Scientist: This site on an RNP-1 like RNA-binding protein from Pedobacter mixes greasy side chains with charged and polar ones. How does a nanobody cover the first kind without stranding the second?

The target is: MSIKLFVAGLPHNMTEIELLELFSNHVLVHELNIVKEGTRSLCYGFVQVQNQAFAQRAIDALNGKLIDNRKLVVRLANEKNPARTY

The starting nanobody is: QVQLVESGGGLVQAGGSLRLSCAASGYTSSIYAEGWYRQAPGKERELVAGISIRTGNTYYADSVKGRFTISRDNAKNTVYLQMNSLKPEDTAVYYCAATIFTDRIRLYWGQGTQVTVSS

Modelled complex:
């Protein structure tokens, strides 16, 4: 059963390939997307990994990391309204 | 468009070693990461080890840390799993997997190779 992570604080120009490469240093990615409005990134997305242990490994490695002066947020996706959790 | 073929499984006594190979063919430039999974009877398939293609960075399940080593020969598009100090609980079907990006991210699987560790 796969586990879904919420990822935010992405640089405006980060591509799905770049996000995939970032996560692939720590976990094997099952699925990934960056949320967009048209062609414009909303600077957040979702990453699916195998189980909770690998989800925690990704969080430990990446949450709070500075990328292009933006603090990356990586956490378990557990809300129906992720924008409410700032 | 990508095929993964495993080899190297077999029967081995506890304390022994095996090396698994996974040869990739087809559109291998679309592969971003590879890994080995295993599935024992009655259990979910679990990631054992993974490797990032671009950086070569590796990671392991806690249960195999210090005993298993993943490596990749980029010229041959082949990933290896060196399994040392094998235990009966390592008995499983081992699957090679690759994260592929074409129009979206997908995980591709090989057919699997049986590893059996006897006491």
């Amino acid at each position: 059963m796969s586990i879904k992570l919420f990822v935010a604080g992405l640089p405006h120009n980060m591509t799905e390939i770049e996000l995939l490469e970032l996560f692939s240093n720590h976990v094997l990615v099952h699925e990934l997307n960056i949320v967009k409005e048209g062609t414009r990134s909303l600077c957040y997305g979702f990453v699916q990994v195998q189980n909770q242990a690998f989800a925690q490994r990704a969080i430990d490695a990446l949450n709070g990391k500075l990328i292009d002066n933006r603090k990356l947020v990586v956490r378990l996706a557990n809300e129906k309204n992720p924008a409410r959790t700032y | 468009q990508v095929q993964l073929v495993e080899s190297g499984g077999g029967l081995v006594q506890a304390g022994g070693s095996l090396r698994l190979s996974c040869a990739a063919s087809g559109y291998t430039s679309s592969i971003y990461a590879e890994g080995w999974y295993r599935q024992a009877p009655g259990k979910e398939r679990e990631l054992v080890a993974g490797i990032s293609i671009r950086t070569g960075n590796t990671y392991y399940a806690d249960s195999v840390k210090g005993r298993f080593t993943i490596s990749r020969d980029n010229a041959k598009n082949t990933v290896y799993l060196q399994m040392n100090s094998l235990k009966p609980e390592d008995t499983a079907v081992y699957y090679c997997a690759a994260t592929i990006f074409t129009d979206r991210i997908r995980l591709y699987w090989g057919q699997g190779t049986q590893v059996t560790v006897s006491s």

Colleague: The structures and outcomes here are all computed, with no affinity measurements behind them. Numbering runs sequentially along each chain, not by an antibody scheme. Every mutation is in the nanobody, and each candidate is compared with the template, the best design so far.

Scientist: What's the binding verdict on glutamate 34 to tyrosine with serine 52 to histidine?

Colleague: Unfavorable: weaker predicted binding. Glu34 in CDR1 grazes target Leu28, and Ser52 in CDR2 grazes target Ser24 and Asn25. Two rings may crowd these spots, but the candidate has no reliable pose to check.

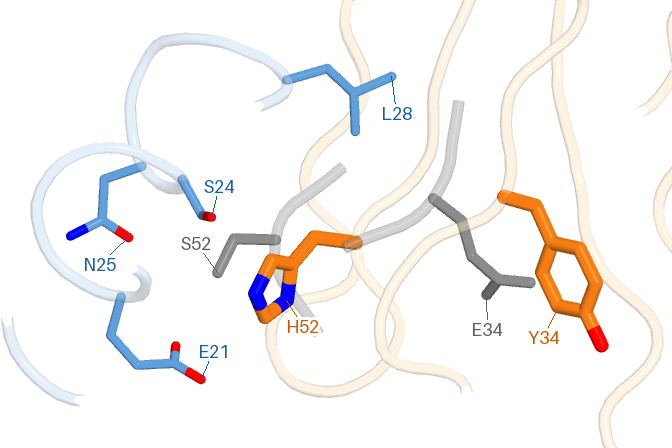
Serine 52 to histidine and glutamate 34 to tyrosine, with old side chains gray, new ones orange, and target Glu21, Ser24, Asn25 and Leu28 blue. Dashes in these pictures mark polar contacts in a single prediction; the description keeps to bonds found in a majority of the models.

Scientist: Is complex formation favored by glutamate 34 to aspartate with isoleucine 105 to valine?

Colleague: Favored, by prediction, so this becomes the template. Asp34 still grazes target Leu28, and Val105 in CDR3 keeps the packing against target Leu20, Glu31 and Leu32. The nanobody's Tyr59 also reaches target Arg57. Shorter side chains may seat better, though neither mutation is isolated.

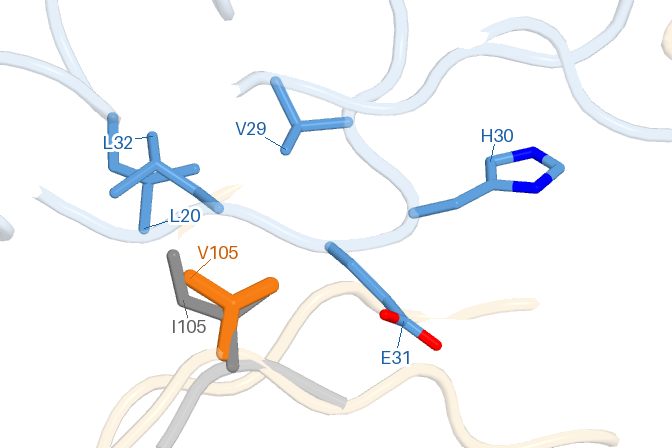
Isoleucine 105 to valine beside target Leu20, Glu31 and Leu32.

Scientist: With asparagine 57 to tryptophan and phenylalanine 101 to isoleucine, does the binder hold on differently?

Colleague: Not really; the predicted hold is similar, and the template stays. Trp57 in CDR2 extends its contact from target Asn25 through Leu28, while Ile101 in CDR3 keeps target Ile17 and Leu20 but loses Glu16. Gains and losses may cancel.

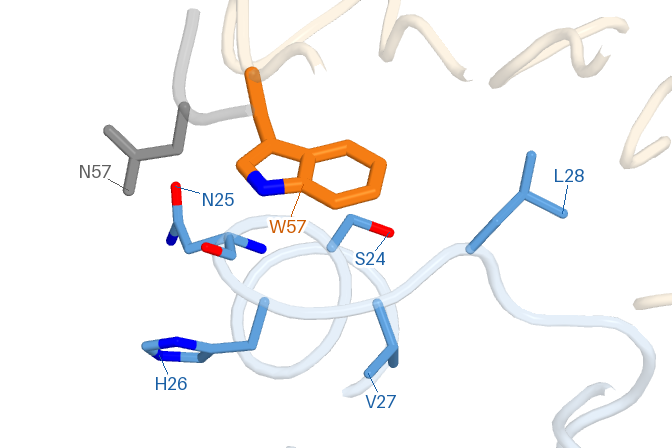
Asparagine 57 to tryptophan along target Ser24 through Leu28.

Scientist: What's the verdict on arginine 54 to glycine with valine 105 to isoleucine?

Colleague: Unfavorable: binding is predicted to weaken. Glycine removes CDR2's salt bridge to target Glu21. Ile105 adds contact with target Glu16, but the nanobody's Phe101 loses Glu16 and Leu20. The missing charge pair is a plausible cause.

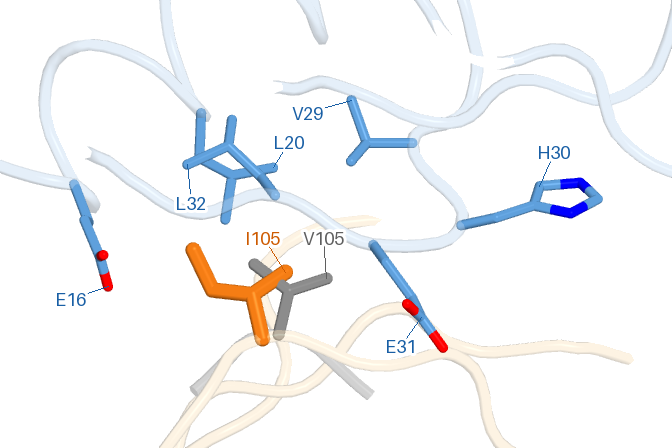
Valine 105 to isoleucine near target Glu16, Leu20, Glu31 and Leu32.

Scientist: Do threonine 55 to glutamate and valine 105 to proline favor the complex?

Colleague: They disfavor it in the model. Thr55 in CDR2 hydrogen-bonds to target Asn25, which Glu55 only brushes. Pro105 keeps target Leu32 but gives up Leu20 and Glu31. Either loss could matter.

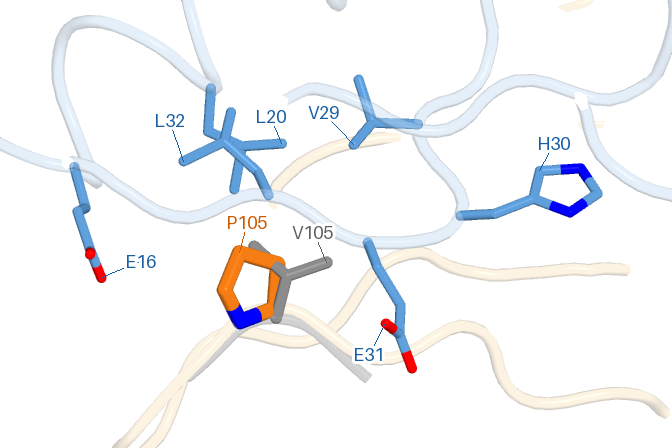
Valine 105 to proline near target Leu20, Glu31 and Leu32.

Scientist: Does the hold change with tyrosine 32 to phenylalanine and alanine 33 to threonine?

Colleague: Yes, it is predicted to loosen. In CDR1, Phe32 retains tyrosine's packing on target Ile17, Leu20 and Glu21, and Thr33 gains a hydrogen bond to target Ser24 and contact with Leu28. The nanobody's Asn57 and Tyr59 lose some packing, but the contacts don't clearly explain the decline.

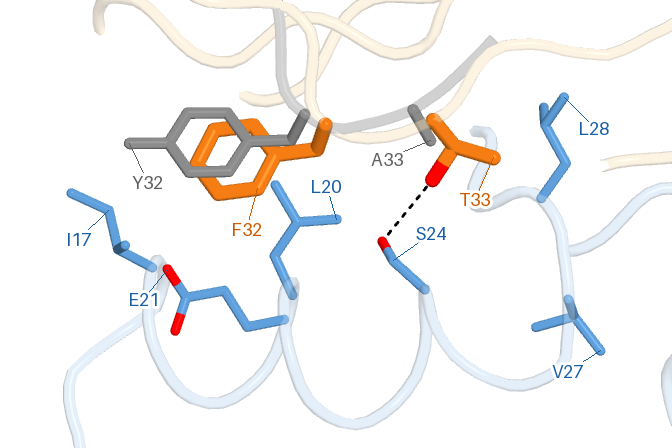
Tyrosine 32 to phenylalanine and alanine 33 to threonine near target Ile17, Leu20, Glu21, Ser24 and Leu28.

Scientist: And the verdict on alanine 33 to isoleucine with leucine 107 to glutamate?

Colleague: Much weaker predicted binding. Ile33 presses against target Ser24 and Leu28, and Glu107 in CDR3 adds a hydrogen bond to target His30. Yet framework Tyr37 and Arg45 lose their hydrogen bonds to target His30 and Gln50. The new contacts may come at the expense of established ones.

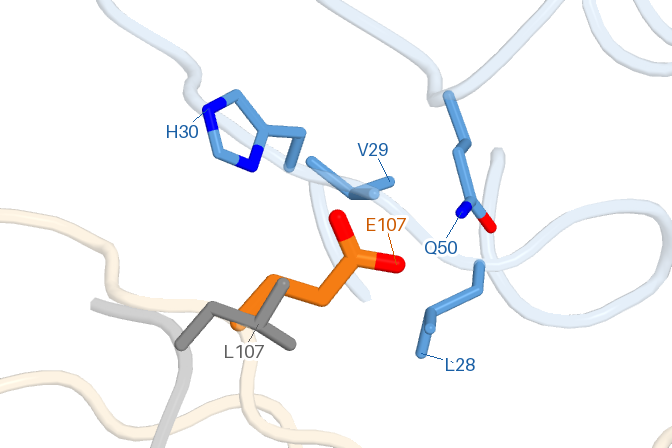
Leucine 107 to glutamate beside target Leu28, His30 and Gln50.

Scientist: Is the complex favored by aspartate 34 to glycine with glycine 35 to aspartate?

Colleague: Strongly disfavored, by prediction. Gly34 makes no lasting contact, and Asp35 only skims target Leu28 and His30. Framework Tyr37 and Leu47 lose packing on His30 and Leu28, respectively. A carboxylate at 35 may disturb this partly greasy patch.

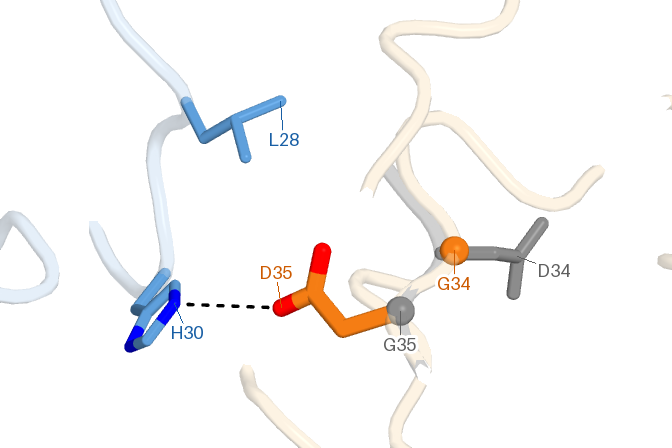
Glycine 35 to aspartate and aspartate 34 to glycine near target Leu28 and His30, with the old binder laid onto the new pose.

Scientist: Does the binder hold differently with asparagine 57 to alanine and phenylalanine 101 to alanine?

Colleague: Yes, it holds better in the model, making this the template. Ala57 still rests on target Asn25, while Ala101 has little contact left with target Ile17 and Leu20. Elsewhere, the nanobody's Asp62 forms a salt bridge with target Arg57, and Leu107 gains packing on target Leu28 and a backbone hydrogen bond with His30. Less bulk may let the whole face settle.

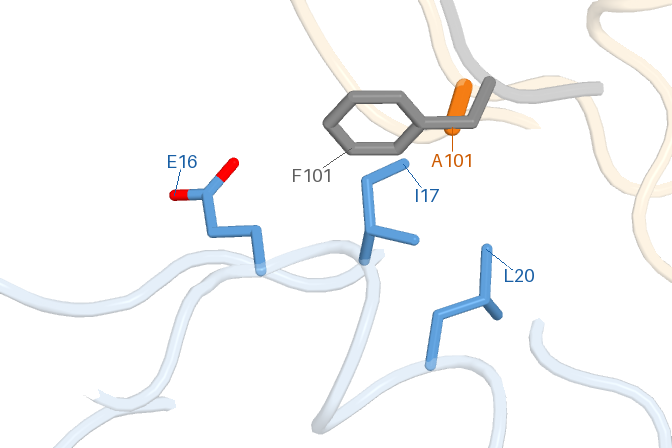
Phenylalanine 101 to alanine beside target Glu16, Ile17 and Leu20.

Scientist: What's the verdict on tyrosine 59 to isoleucine with valine 105 to tryptophan?

Colleague: Very unfavorable for predicted binding, with no dependable pose. The template's Tyr59, in CDR2, lies along target Asn25 through Leu28 and hydrogen-bonds to the backbone of Ser24, Val27 and Leu28. Isoleucine's side chain cannot make such bonds, and tryptophan may be too large at 105.

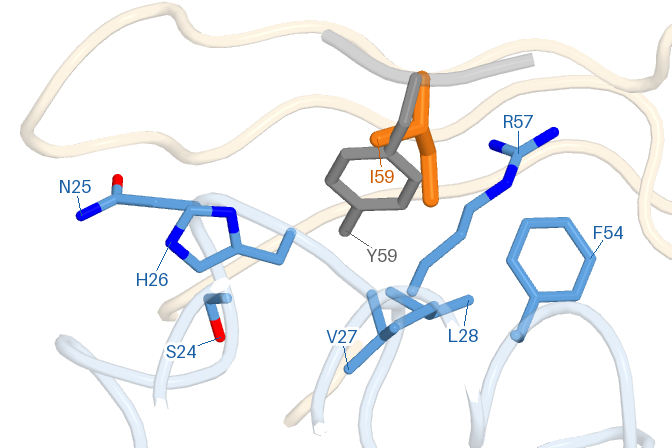
Tyrosine 59 to isoleucine beside target Ser24 through Leu28.

Scientist: Is the complex favored when tyrosine 59 to isoleucine accompanies threonine 99 to glutamine?

Colleague: Heavily disfavored, by prediction. Gln99 in CDR3 keeps threonine's hydrogen bond to the target Val29 backbone and adds one to Ser24. Ile59 touches only target His26 and Val27, without hydrogen bonds. Two steep declines sharing this mutation suggest that Tyr59 is an anchor.

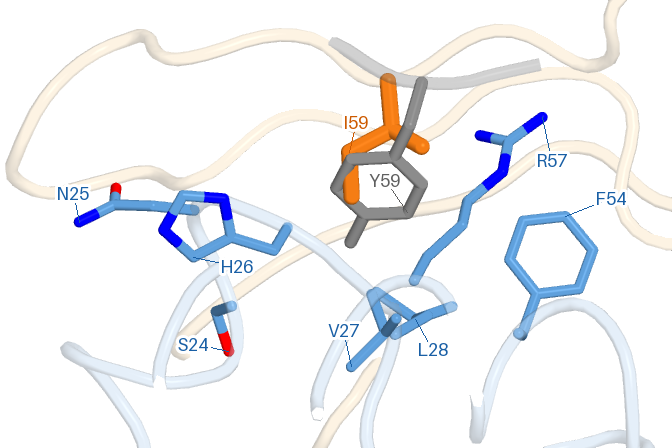
Tyrosine 59 to isoleucine near target Asn25, His26, Val27 and Leu28.

Scientist: Do serine 52 to asparagine and valine 105 to isoleucine alter the hold?

Colleague: Not appreciably in the model, so the template stays. Asn52 keeps serine's hydrogen bond to target Asn25 and adds one to Glu21, while Ile105 again reaches target Glu16. Isoleucine seems tolerable here, which points toward the loss of the nanobody's Arg54 in the earlier pairing.

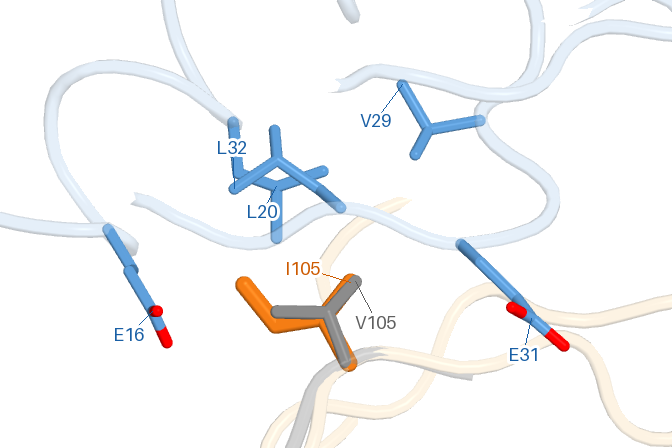
Valine 105 to isoleucine near target Glu16, Leu20 and Leu32.

Scientist: What's the verdict on serine 52 to arginine with alanine 101 to proline?

Colleague: Far weaker predicted binding, and no trustworthy pose. Arginine may overfill serine's place against target Ser24 and Asn25, as histidine may have done. Proline could also distort CDR3.

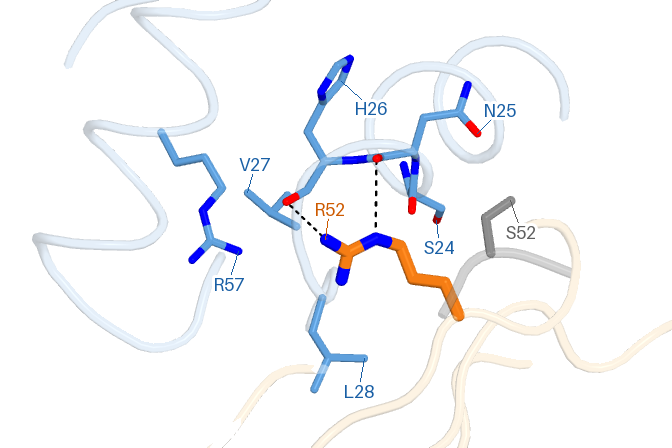
Serine 52 to arginine near target Ser24 through Leu28.

Scientist: Do tyrosine 32 to valine and threonine 99 to phenylalanine favor the complex?

Colleague: They strongly disfavor it in the prediction. Val32 keeps target Ile17 but loses Leu20 and Glu21, and Phe99 lacks the hydrogen bond to the target Val29 backbone. The pose shifts, pulling framework Tyr37 off target His30. A new salt bridge from the nanobody's Arg104 to target Glu31 apparently can't compensate.

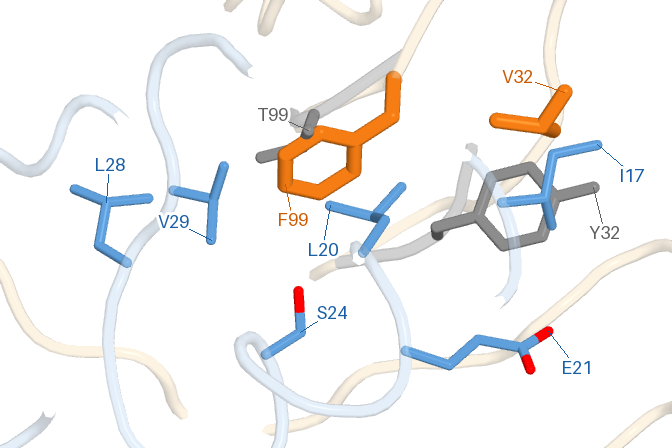
Threonine 99 to phenylalanine and tyrosine 32 to valine near target Ile17, Leu20, Glu21 and Val29.

Scientist: Does the hold change with tyrosine 59 to aspartate and arginine 106 to glutamate?

Colleague: Yes, the predicted hold is far poorer, with no credible pose. Aspartate lacks the ring that covers target Asn25 through Leu28. Arg106 in CDR3 only brushes target His30, though reversing its charge could also contribute.

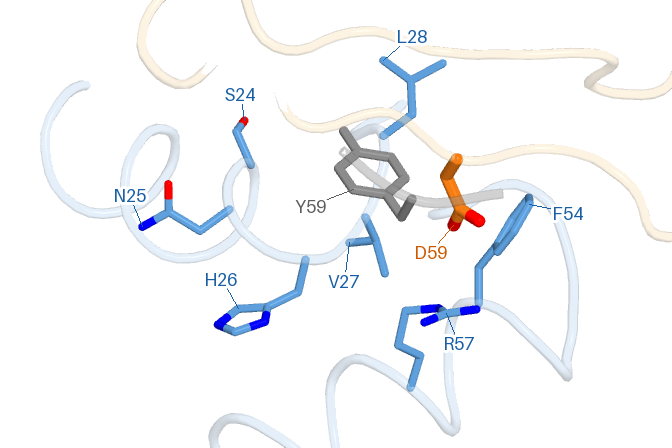
Tyrosine 59 to aspartate beside target Ser24 through Leu28.

Scientist: What's the verdict on alanine 33 to glycine with isoleucine 53 to valine?

Colleague: Favorable: stronger predicted binding, and a new template. Gly33 grazes target Leu28 and no longer Ser24. Position 53 in CDR2 makes no lasting target contact either way. The nanobody's Val105 regains target Glu31, but the contacts explain little; the loops may simply fit better.

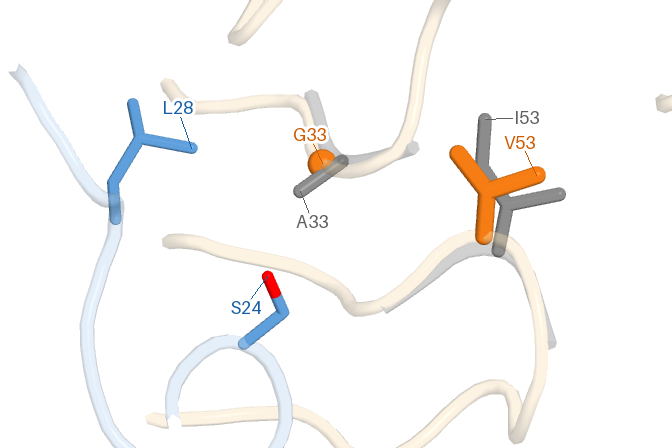
Alanine 33 to glycine and isoleucine 53 to valine near target Ser24 and Leu28.

Scientist: Is the complex favored by tyrosine 32 to lysine with arginine 106 to asparagine?

Colleague: Sharply disfavored, by prediction, and the pose is uncertain. Lysine might pair with target Glu21, but is probably a poor substitute for a ring over Ile17 and Leu20. The effect of Asn106 can't be separated out.

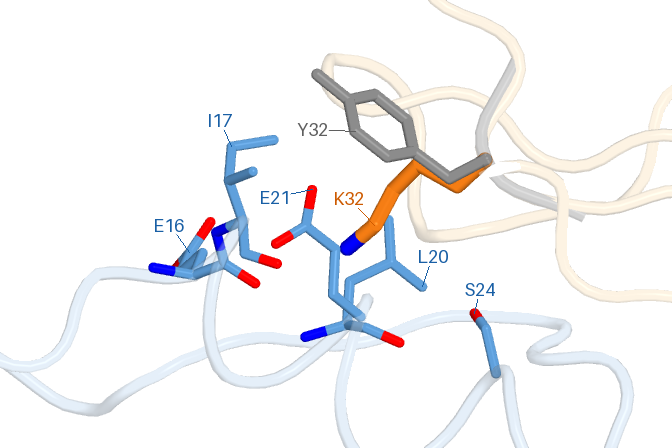
Tyrosine 32 to lysine near target Ile17, Leu20 and Glu21, with the variant laid onto the earlier design's pose.

Scientist: Does the binder hold differently with threonine 55 to arginine and leucine 107 to phenylalanine?

Colleague: Yes, it loses much of its predicted hold. Arg55 touches target Asn25 without threonine's hydrogen bond. Phe107 still covers target Leu28 and His30 but loses the backbone bond to His30, and the nanobody's Asp62 parts from target Arg57. Bulk may be prying these polar pairs apart.

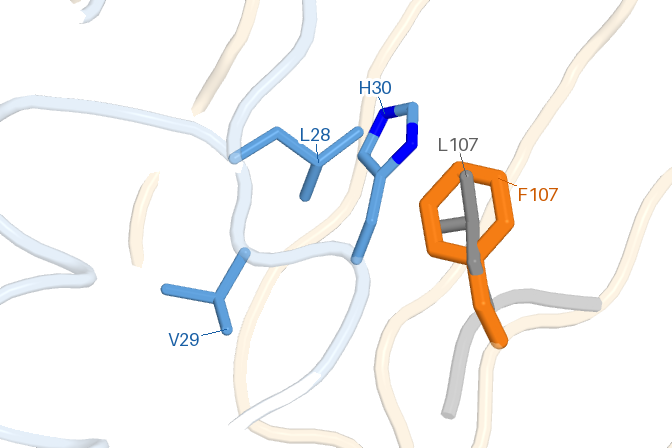
Leucine 107 to phenylalanine beside target Leu28, Val29 and His30.

Scientist: Which design comes out best?

Colleague: The template carrying Gly33, Asp34, Val53, Ala57, Ala101 and Val105. It is predicted to bind far better than the start, with a confidently modelled interface.

Its sequence is: QVQLVESGGGLVQAGGSLRLSCAASGYTSSIYGDGWYRQAPGKERELVAGISVRTGATYYADSVKGRFTISRDNAKNTVYLQMNSLKPEDTAVYYCAATIATDRVRLYWGQGTQVTVSS

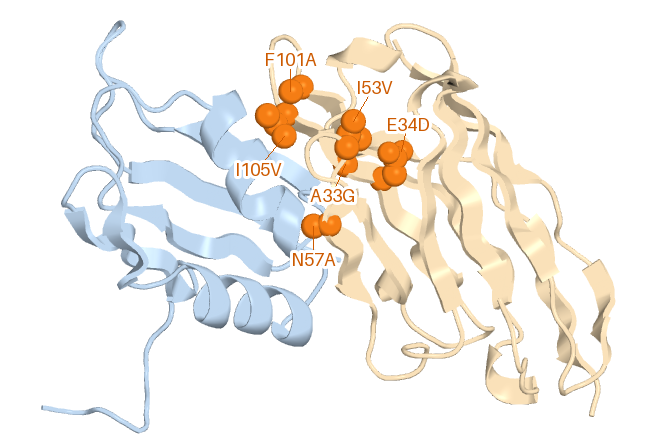
The final complex, with the target pale blue, the binder pale orange, and side chains that differ from the start as orange spheres.

Scientist: So what does this target want from a binder?

Colleague: The predictions favor tyrosine at nanobody position 59, along target Asn25 through Leu28, and at 32, over target Ile17 and Leu20. They favor Arg54 opposite target Glu21, compact hydrogen-bonding side chains at 52 and 55 for target Asn25, and Thr99 at the target Val29 backbone. Moderate aliphatic side chains suit 105 and 107. Framework Tyr37, Arg45, Leu47 and Asp62 complete the face against target Leu28, His30, Gln50 and Arg57.

Since mutations come in pairs, individual preferences remain inferences. Still, the predictions favor small residues at 33 and 35, and no bulk is needed at 57 or 101. They argue against large side chains at 52, new charges at 32, 35, 55, 59 or 107, and extra contacts that displace existing hydrogen bonds.